Student: What is the starting design, and how does it sit on its target?

Tutor: It is a nanobody against an Impact N-terminal domain-containing protein from Saccharomycetales. Every structure and outcome here is a computed prediction, untested by experiment.

Student: I have the two sequences, numbered sequentially along each chain.

Target: MNESELLVDRKSKFQGRCCTLTNRTKIDEILQNLLENDKRVRKASHPHMYAWRIGATEQGSSDNGENGAGQRLLTLLHQANVVNVLVIVTRWYGGIPLGSSRFRHISSTAVASLKKGGFLP

Starting nanobody: EVQLVESGGGLVQAGGSLRLSCAASGSISGVAAMGWYRQAPGKQRVVVASIFSDGSTYYSNSVKGRFTISRDNAKNTVYLQMNSLKPEDTAVYYCWLMQSIFKPYWGQGTQVTVSS

Predicted complex (target, then binder):
Amino acid sequence: MNESELLVDRKSKFQGRCCTLTNRTKIDEILQNLLENDKRVRKASHPHMYAWRIGATEQGSSDNGENGAGQRLLTLLHQANVVNVLVIVTRWYGGIPLGSSRFRHISSTAVASLKKGGFLP
Amino acid sequence: EVQLVESGGGLVQAGGSLRLSCAASGSISGVAAMGWYRQAPGKQRVVVASIFSDGSTYYSNSVKGRFTISRDNAKNTVYLQMNSLKPEDTAVYYCWLMQSIFKPYWGQGTQVTVSS
């Protein structure tokens, strides 16, 4: 998977990931592999907030406990006109509330991973 | 700032219909998406339907075919037509608006109760 740099703000950490997705039945396998292969992700407060698109019509999202995160990521994919992709953001809560900055960090790390993957310029 | 005002909630018998409205007002510089979430007692808030600036829509599987989202761009108002309502649709319905991927807004919610 294509990974963003780790973003740290007031001890909270955020990381975006993306990969090509052409079959929605692979999503659970991809998420399970992420959890199995990365001990730090297993300890995250929000291991996999995500959104995906396949072609023009197939799509989905998961908030993973952060209200609105999944639809925010799906909105990103629509605004960027990106398809055949799964984008995932992991958050480690650092003990200090971030307020609205957490939404900025979710979006920014998602964008960074999409750029690394060649989905964005 | 953007304010969201929901209306149209209430009590309805199973099999009935309701139409929710959400009007956005204030300093609106653009709308990337609008939509509806719902939260049943003791459950997490989950997406119901969204409409994106490209005109496409999203529906959760539990409401697909029964609910229709639409938007009046001139009024910055989103609607949710809810048909064939079931007791499982009982929840507080929250309007949301994404002015950009960095600026989300939520309404205060409107109660929908479907009796059997």
């Amino acid at each position: 998977m294509n990974e963003s740099e780790l973003l740290v703000d007031r001890k909270s950490k955020f990381q975006g990931r993306c990969c090509t997705l052409t079959n929605r039945t692979k999503i659970d396998e991809i998420l399970q592999n992420l959890l199995e292969n990365d001990k730090r992700v297993r300890k995250a407060s929000h291991p996999h907030m995500y959104a995906w698109r396949i072609g023009a019509t197939e799509q989905g999202s998961s908030d993973n406990g952060e209200n609105g995160a999944g639809q925010r990521l799906l909105t990103l994919l629509h605004q960027a006109n990106v398809v055949n992709v799964l984008v995932i953001v992991t958050r480690w809560y650092g003990g200090i509330p971030l307020g609205s900055s957490r939404f900025r960090h979710i979006s920014s790390t998602a964008v960074a991973s999409l750029k690394k993957g060649g989905f964005l310029p | 700032e953007v304010q969201l005002v929901e209306s149209g909630g209430g009590l309805v018998q199973a099999g009935g219909s309701l139409r929710l409205s959400c009007a956005a007002s204030g300093s609106i510089s653009g709308v990337a998406a609008m939509g509806w979430y719902r939260q049943a007692p003791g459950k997490q808030r989950v997406v119901v339907a969204s409409i994106f600036s490209d005109g496409s829509t999203y529906y959760s599987n539990s409401v697909k075919g029964r609910f229709t989202i639409s938007r009046d761009n001139a009024k910055n108002t989103v609607y949710l037509q809810m048909n064939s309502l079931k007791p499982e649709d009982t929840a507080v319905y929250y309007c949301w608006l994404m002015q950009s991927i960095f600026k989300p807004y939520w309404g205060q919610g409107t109660q929908v109760t479907v009796s059997s």

Tutor: The nanobody lies across a target helix carrying Gln71, Arg72, Leu74, Thr75, His78 and Gln79. CDR1 touches its far end, CDR2 spans the helix and strand residue Gln59, and CDR3 reaches a second helix around target Phe103. The framework contributes too: binder Tyr37 hydrogen-bonds to target Asp63, while Arg45 and Trp106 meet target Asn67.

Student: The first trial is A32L+F102L. Binder Ala32 in CDR1 touches target Gln79, and Phe102 in CDR3 rests against target Arg104 and Ser107. What happens?

Tutor: The variant is a much poorer predicted binder, with no reliable placement. Leucine may crowd position 32 or poorly replace the flat ring at 102, but the pair cannot be separated.

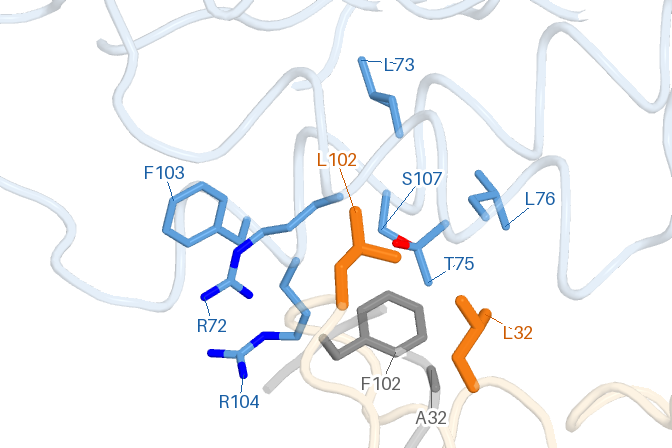
A32L+F102L near target Arg72, Thr75, Arg104 and Ser107, with old side chains gray, new ones orange and target residues blue. The close-ups each come from a single predicted structure, whose polar contacts are dashed; some don't hold up in repeat predictions, and the text doesn't count them.

Student: What about Y58F+F102R? Besides replacing that ring, it changes CDR2's Tyr58, which lies against target Gln59 and Leu74.

Tutor: This is a far poorer predicted binder, and its position is uncertain. An arginine beside target Arg104 could be repelled, though either mutation might be responsible.

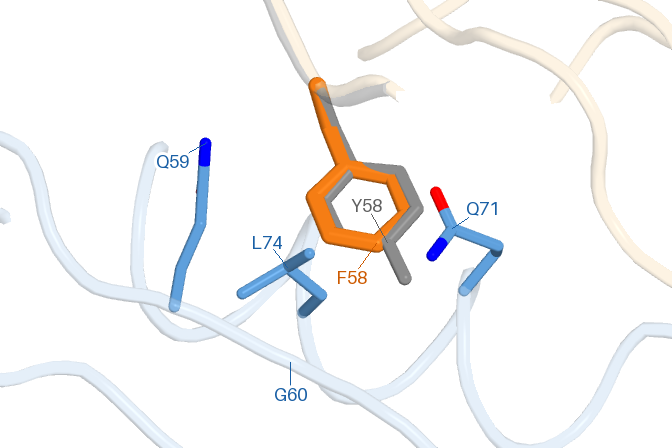
Y58F laid onto the earlier pose, near target Gln59, Gln71 and Leu74.

Student: W96H+F102S alters two CDR3 aromatics: Trp96 against target Gln71, and Phe102 against Arg104 and Ser107.

Tutor: The result is a much poorer predicted binder without a dependable pose. Both replacements are smaller and more polar, so lost packing surface is a plausible cause.

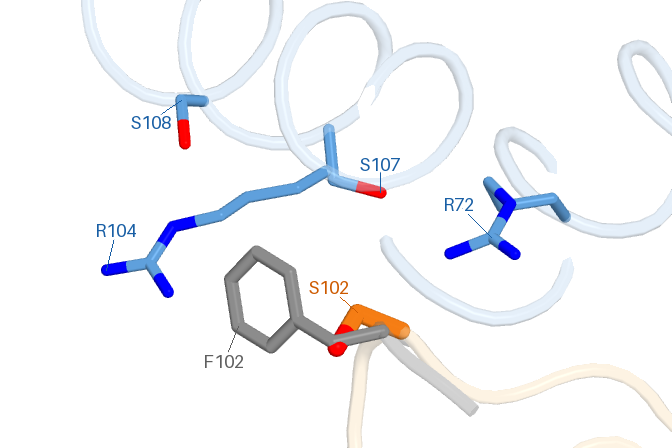
F102S laid onto the earlier pose, near target Arg72, Arg104 and Ser107.

Student: And A32H+F52L? Ala32 meets target Gln79, while CDR2's Phe52 covers target Leu74, Thr75 and His78.

Tutor: That pair makes a far poorer predicted binder with no settled position. Histidine adds bulk at 32 and leucine removes a broad ring at 52; either could disturb the fit against the helix.

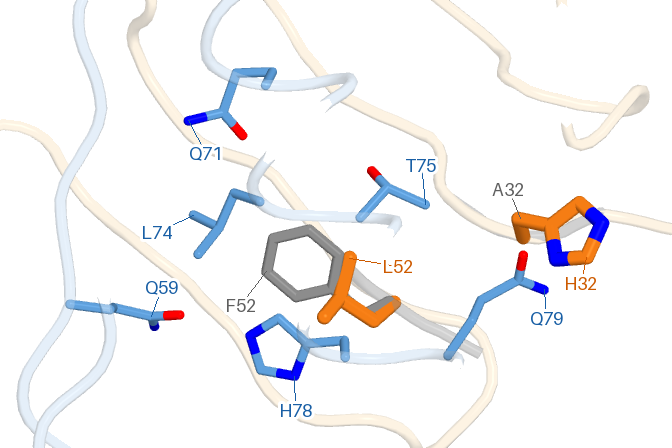
A32H+F52L laid onto the earlier pose, near target Leu74, Thr75, His78 and Gln79.

Student: Next is I28V+Y58F. Ile28 in CDR1 has no stable contact, and Tyr58 touches target Gln59 and Leu74.

Tutor: It is a better predicted binder and becomes the template, the design that further mutations build on. Val28 stays off the target. Phe58 keeps both contacts and adds target Gln71, while binder Tyr37 gains target Gly68. Dropping the hydroxyl may let the ring settle closer, although I28V could contribute. The result also casts suspicion on F102R in the earlier pairing.

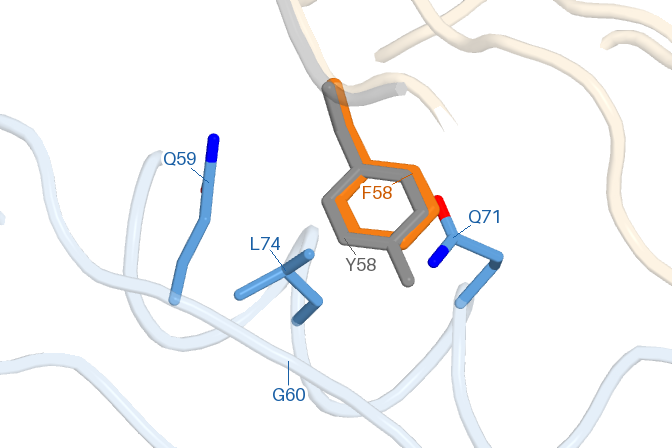
Y58F near target Gln59, Gly60, Gln71 and Leu74.

Student: What does S53Y do? Ser53 in CDR2 only grazes target Gln79.

Tutor: It yields a much poorer predicted binder. Tyr53 finds no lasting contact, Asp54 loses its hydrogen bond to target His78, and Ile101 loses a backbone bond to target Arg72 and contact with Thr75. The bulky ring may shift the loops without offering anything in return.

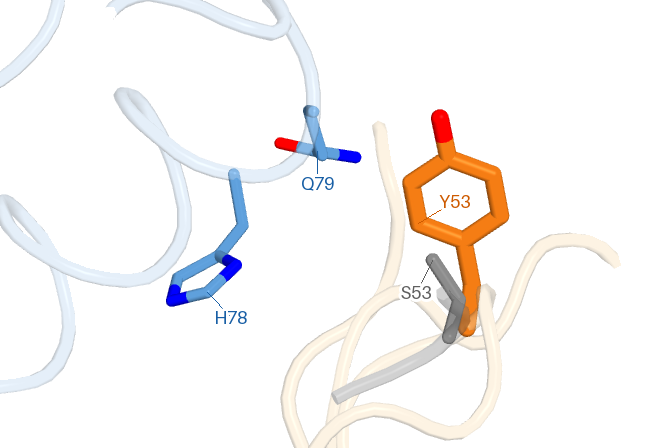
S53Y near target His78 and Gln79.

Student: Now take F52L alone, replacing the ring over target Leu74, Thr75 and His78.

Tutor: On its own it gives a far poorer predicted binder that cannot be placed reliably. Leucine is hydrophobic too, so the ring's breadth and shape probably matter. This mutation may have been enough to explain the outcome of A32H+F52L.

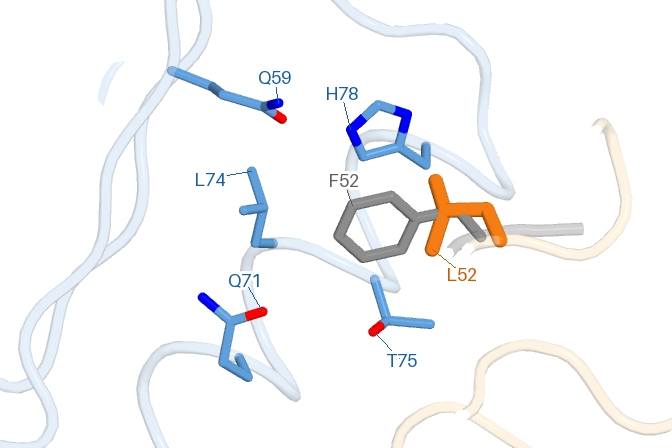
F52L laid onto the earlier pose, near target Leu74, Thr75 and His78.

Student: How about K103G? Binder Lys103 in CDR3 just brushes target Arg72.

Tutor: We get a better predicted binder and a new template. Gly103 only skims target Arg72 and Phe103, but its loop's contacts shift. The backbones of binder Gln99 and Ser100 now hydrogen-bond to Arg72, and Met98 gains target Gln71. Ile101 gives up Arg72 and Thr75, and Phe58 loses Gln71. Glycine's flexibility, or removing a positive charge near the arginine, may let CDR3 wrap around it.

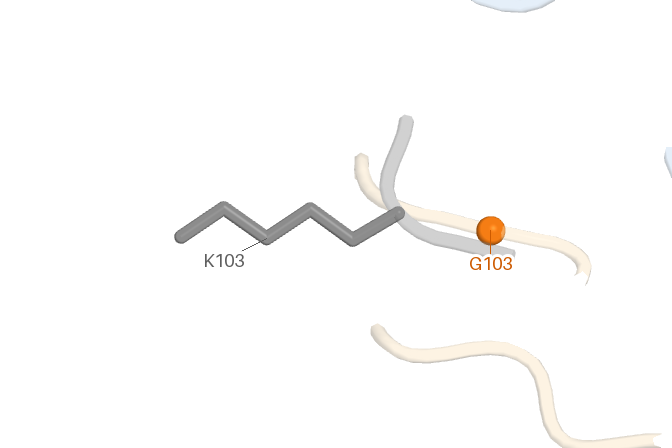
K103G, with no target residue close enough to be drawn.

Student: Then comes S29T+D54N. Ser29 in CDR1 makes no steady contact, while Asp54 in CDR2 both hydrogen-bonds to and leans against target His78.

Tutor: This one is a better predicted binder, so both mutations enter the template. Thr29 remains away from the target. Asn54 keeps the hydrogen bond without the packing, and binder Ser56 loses its bond to His78. A neutral partner evidently can serve the histidine, but the contacts don't explain the gain.

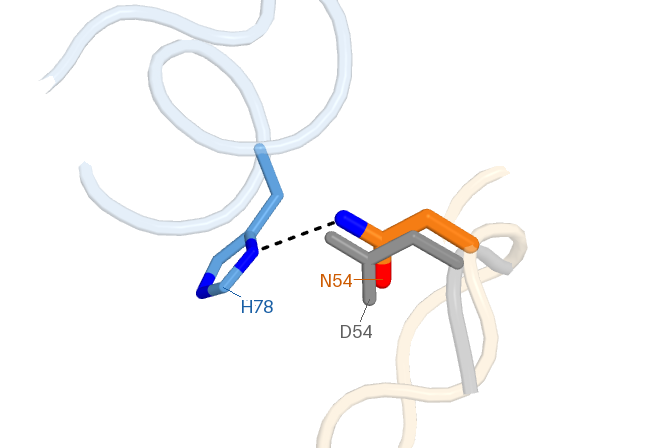
D54N beside target His78.

Student: What of A32E+G103L? Ala32 touches target Gln79, and binder Gly103 lies at the fringe of target Arg72 and Phe103.

Tutor: Together they make a much poorer predicted binder with no trustworthy pose. Glutamate may be too large at 32, or leucine may restrict the CDR3 shape that glycine allows.

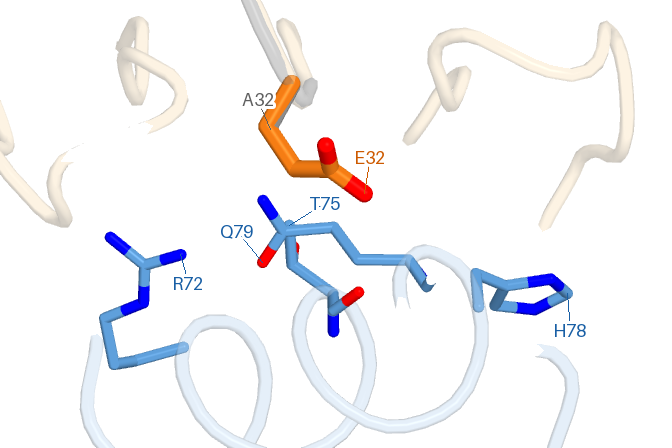
A32E laid onto the earlier pose, near target Thr75, His78 and Gln79.

Student: T57Y changes a CDR2 residue whose backbone hydrogen-bonds to target Gln59.

Tutor: The variant is a comparable predicted binder, and the template keeps threonine. Tyr57 makes the same backbone bond and nothing more, so the side chain probably matters little here.

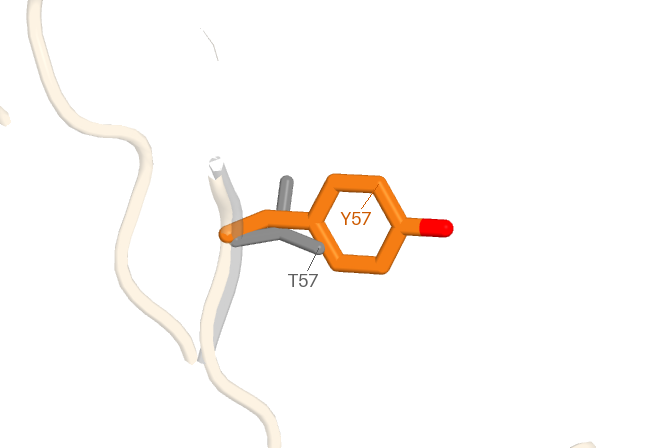
T57Y, with no target residue close enough to be drawn.

Student: And S50D+F102W? Ser50 in CDR2 hydrogen-bonds to target Gln71, and in this template Phe102's backbone bonds to target Arg72.

Tutor: The outcome is a far poorer predicted binder. Trp102 keeps the backbone bond and touches the target's Ser100, and binder Pro104 gains target Gly68. Asp50, however, switches to target Gln59. Binder Val47 loses Gln71, and the bonds from Asn54 to His78 and Thr57 to Gln59 disappear. Those losses suggest that the new charge displaces CDR2, though tryptophan may share the blame.

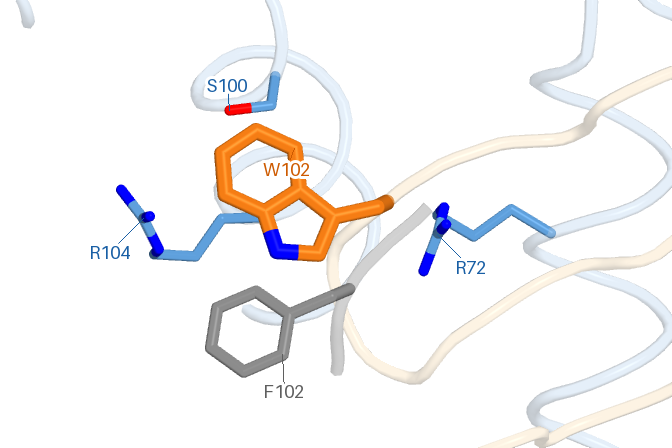
F102W near target Arg72, Ser100 and Arg104.

Student: F52P+N54S changes the ring on target Leu74, Thr75 and His78, along with the asparagine bonded to His78.

Tutor: It is a much poorer predicted binder, and no clear pose emerges. Proline removes the ring and constrains the backbone, while serine may be too short to reach the histidine. Their effects can't be told apart.

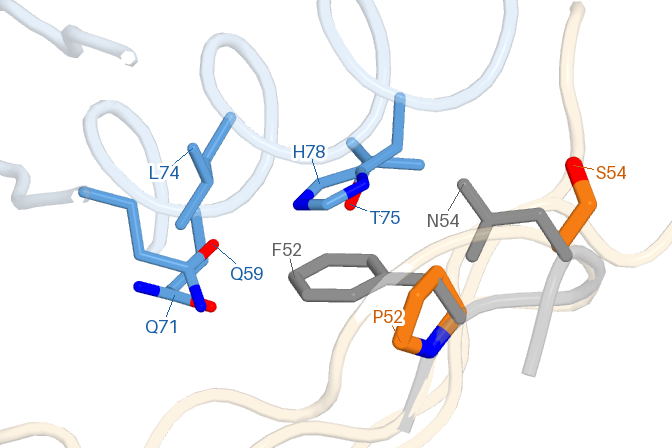
F52P+N54S laid onto the earlier pose, near target Leu74, Thr75 and His78.

Student: What about A33I+P104F? Ala33 in CDR1 sits against target Thr75, and Pro104 in CDR3 against target Phe103.

Tutor: A far poorer predicted binder results, with uncertain placement. Both mutations add bulk where small residues already touch the target, so crowding is plausible, and losing proline could also loosen CDR3.

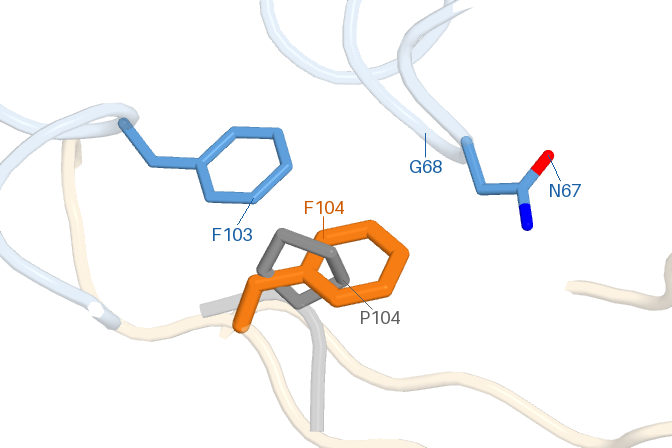
P104F laid onto the earlier pose, near target Asn67, Gly68 and Phe103.

Student: S100E replaces binder Ser100 in CDR3, whose backbone hydrogen-bonds to target Arg72 and Gln79.

Tutor: That makes a much poorer predicted binder, lacking a reliable pose. Although glutamate might seem to complement an arginine, its length or charge may disrupt the loop shape that presents the backbone. Unlike at position 57, the side chain matters despite the bonds being backbone ones.

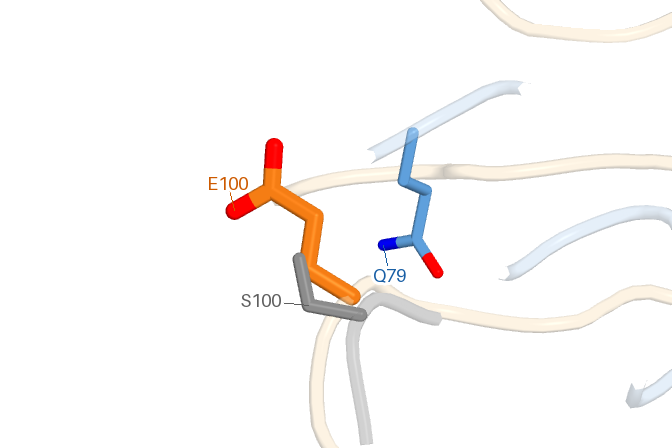
S100E laid onto the earlier pose, near target Gln79.

Student: And F52E, putting a carboxylate where the ring covers target Leu74, Thr75 and His78?

Tutor: This variant is a far poorer predicted binder. Glu52 touches only His78. Asn54's bond to His78, Thr57's backbone bond to Gln59 and Phe58's contact with Leu74 all go. A charge suits the nonpolar leucine surface badly, and taken with F52L, this suggests that the ring anchors CDR2.

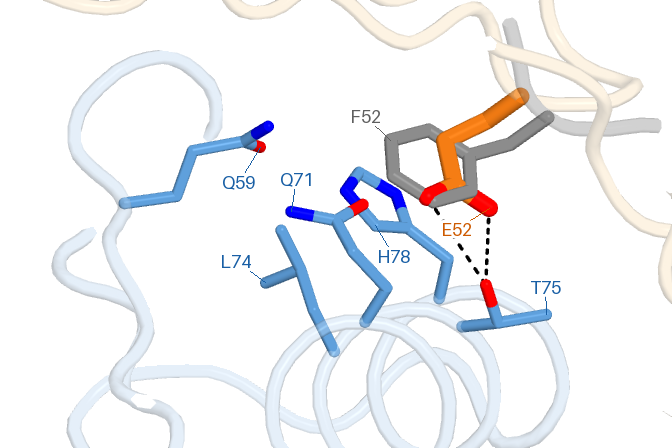
F52E near target Leu74, Thr75 and His78.

Student: Which design is best overall?

Tutor: The template carrying I28V+S29T+D54N+Y58F+K103G. It is a far better predicted binder than the start, with a confidently modelled interface.

Final nanobody: EVQLVESGGGLVQAGGSLRLSCAASGSVTGVAAMGWYRQAPGKQRVVVASIFSNGSTFYSNSVKGRFTISRDNAKNTVYLQMNSLKPEDTAVYYCWLMQSIFGPYWGQGTQVTVSS

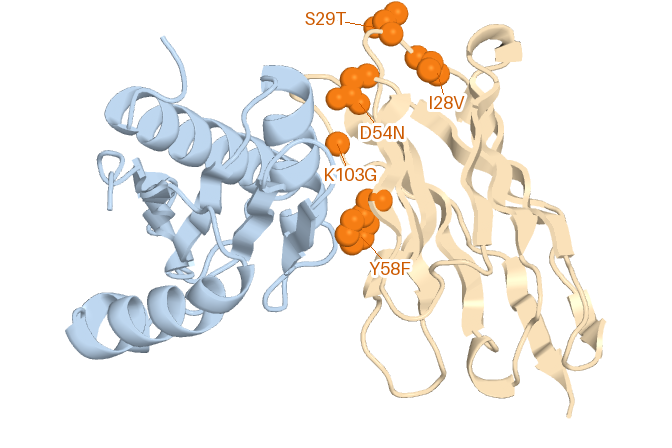
The whole final complex, with the target pale blue, the binder pale orange and side chains that differ from the start as orange spheres.

Student: So what does this target want from a binder?

Tutor: The predictions favor aromatic cover for its main helix: Phe52 over target Leu74, Thr75 and His78, and Phe58 over Gln59, Gln71 and Leu74. Polar partners surround that patch, with binder Ser50 bonding to Gln71, Asn54 to His78, and framework Tyr37 to Asp63 and the Gly68 backbone.

They also favor a CDR3 that offers its backbone to target Arg72, with serine at binder position 100 and glycine at 103. Keeping Ala32, Ala33, Ser50, Trp96, Phe102 and Pro104 is prudent, though each was changed only alongside another mutation. Position 57 accepts tyrosine as well as threonine. The predictions argue most directly against losing the ring at 52, adding a bulky ring at 53 or placing glutamate at 100.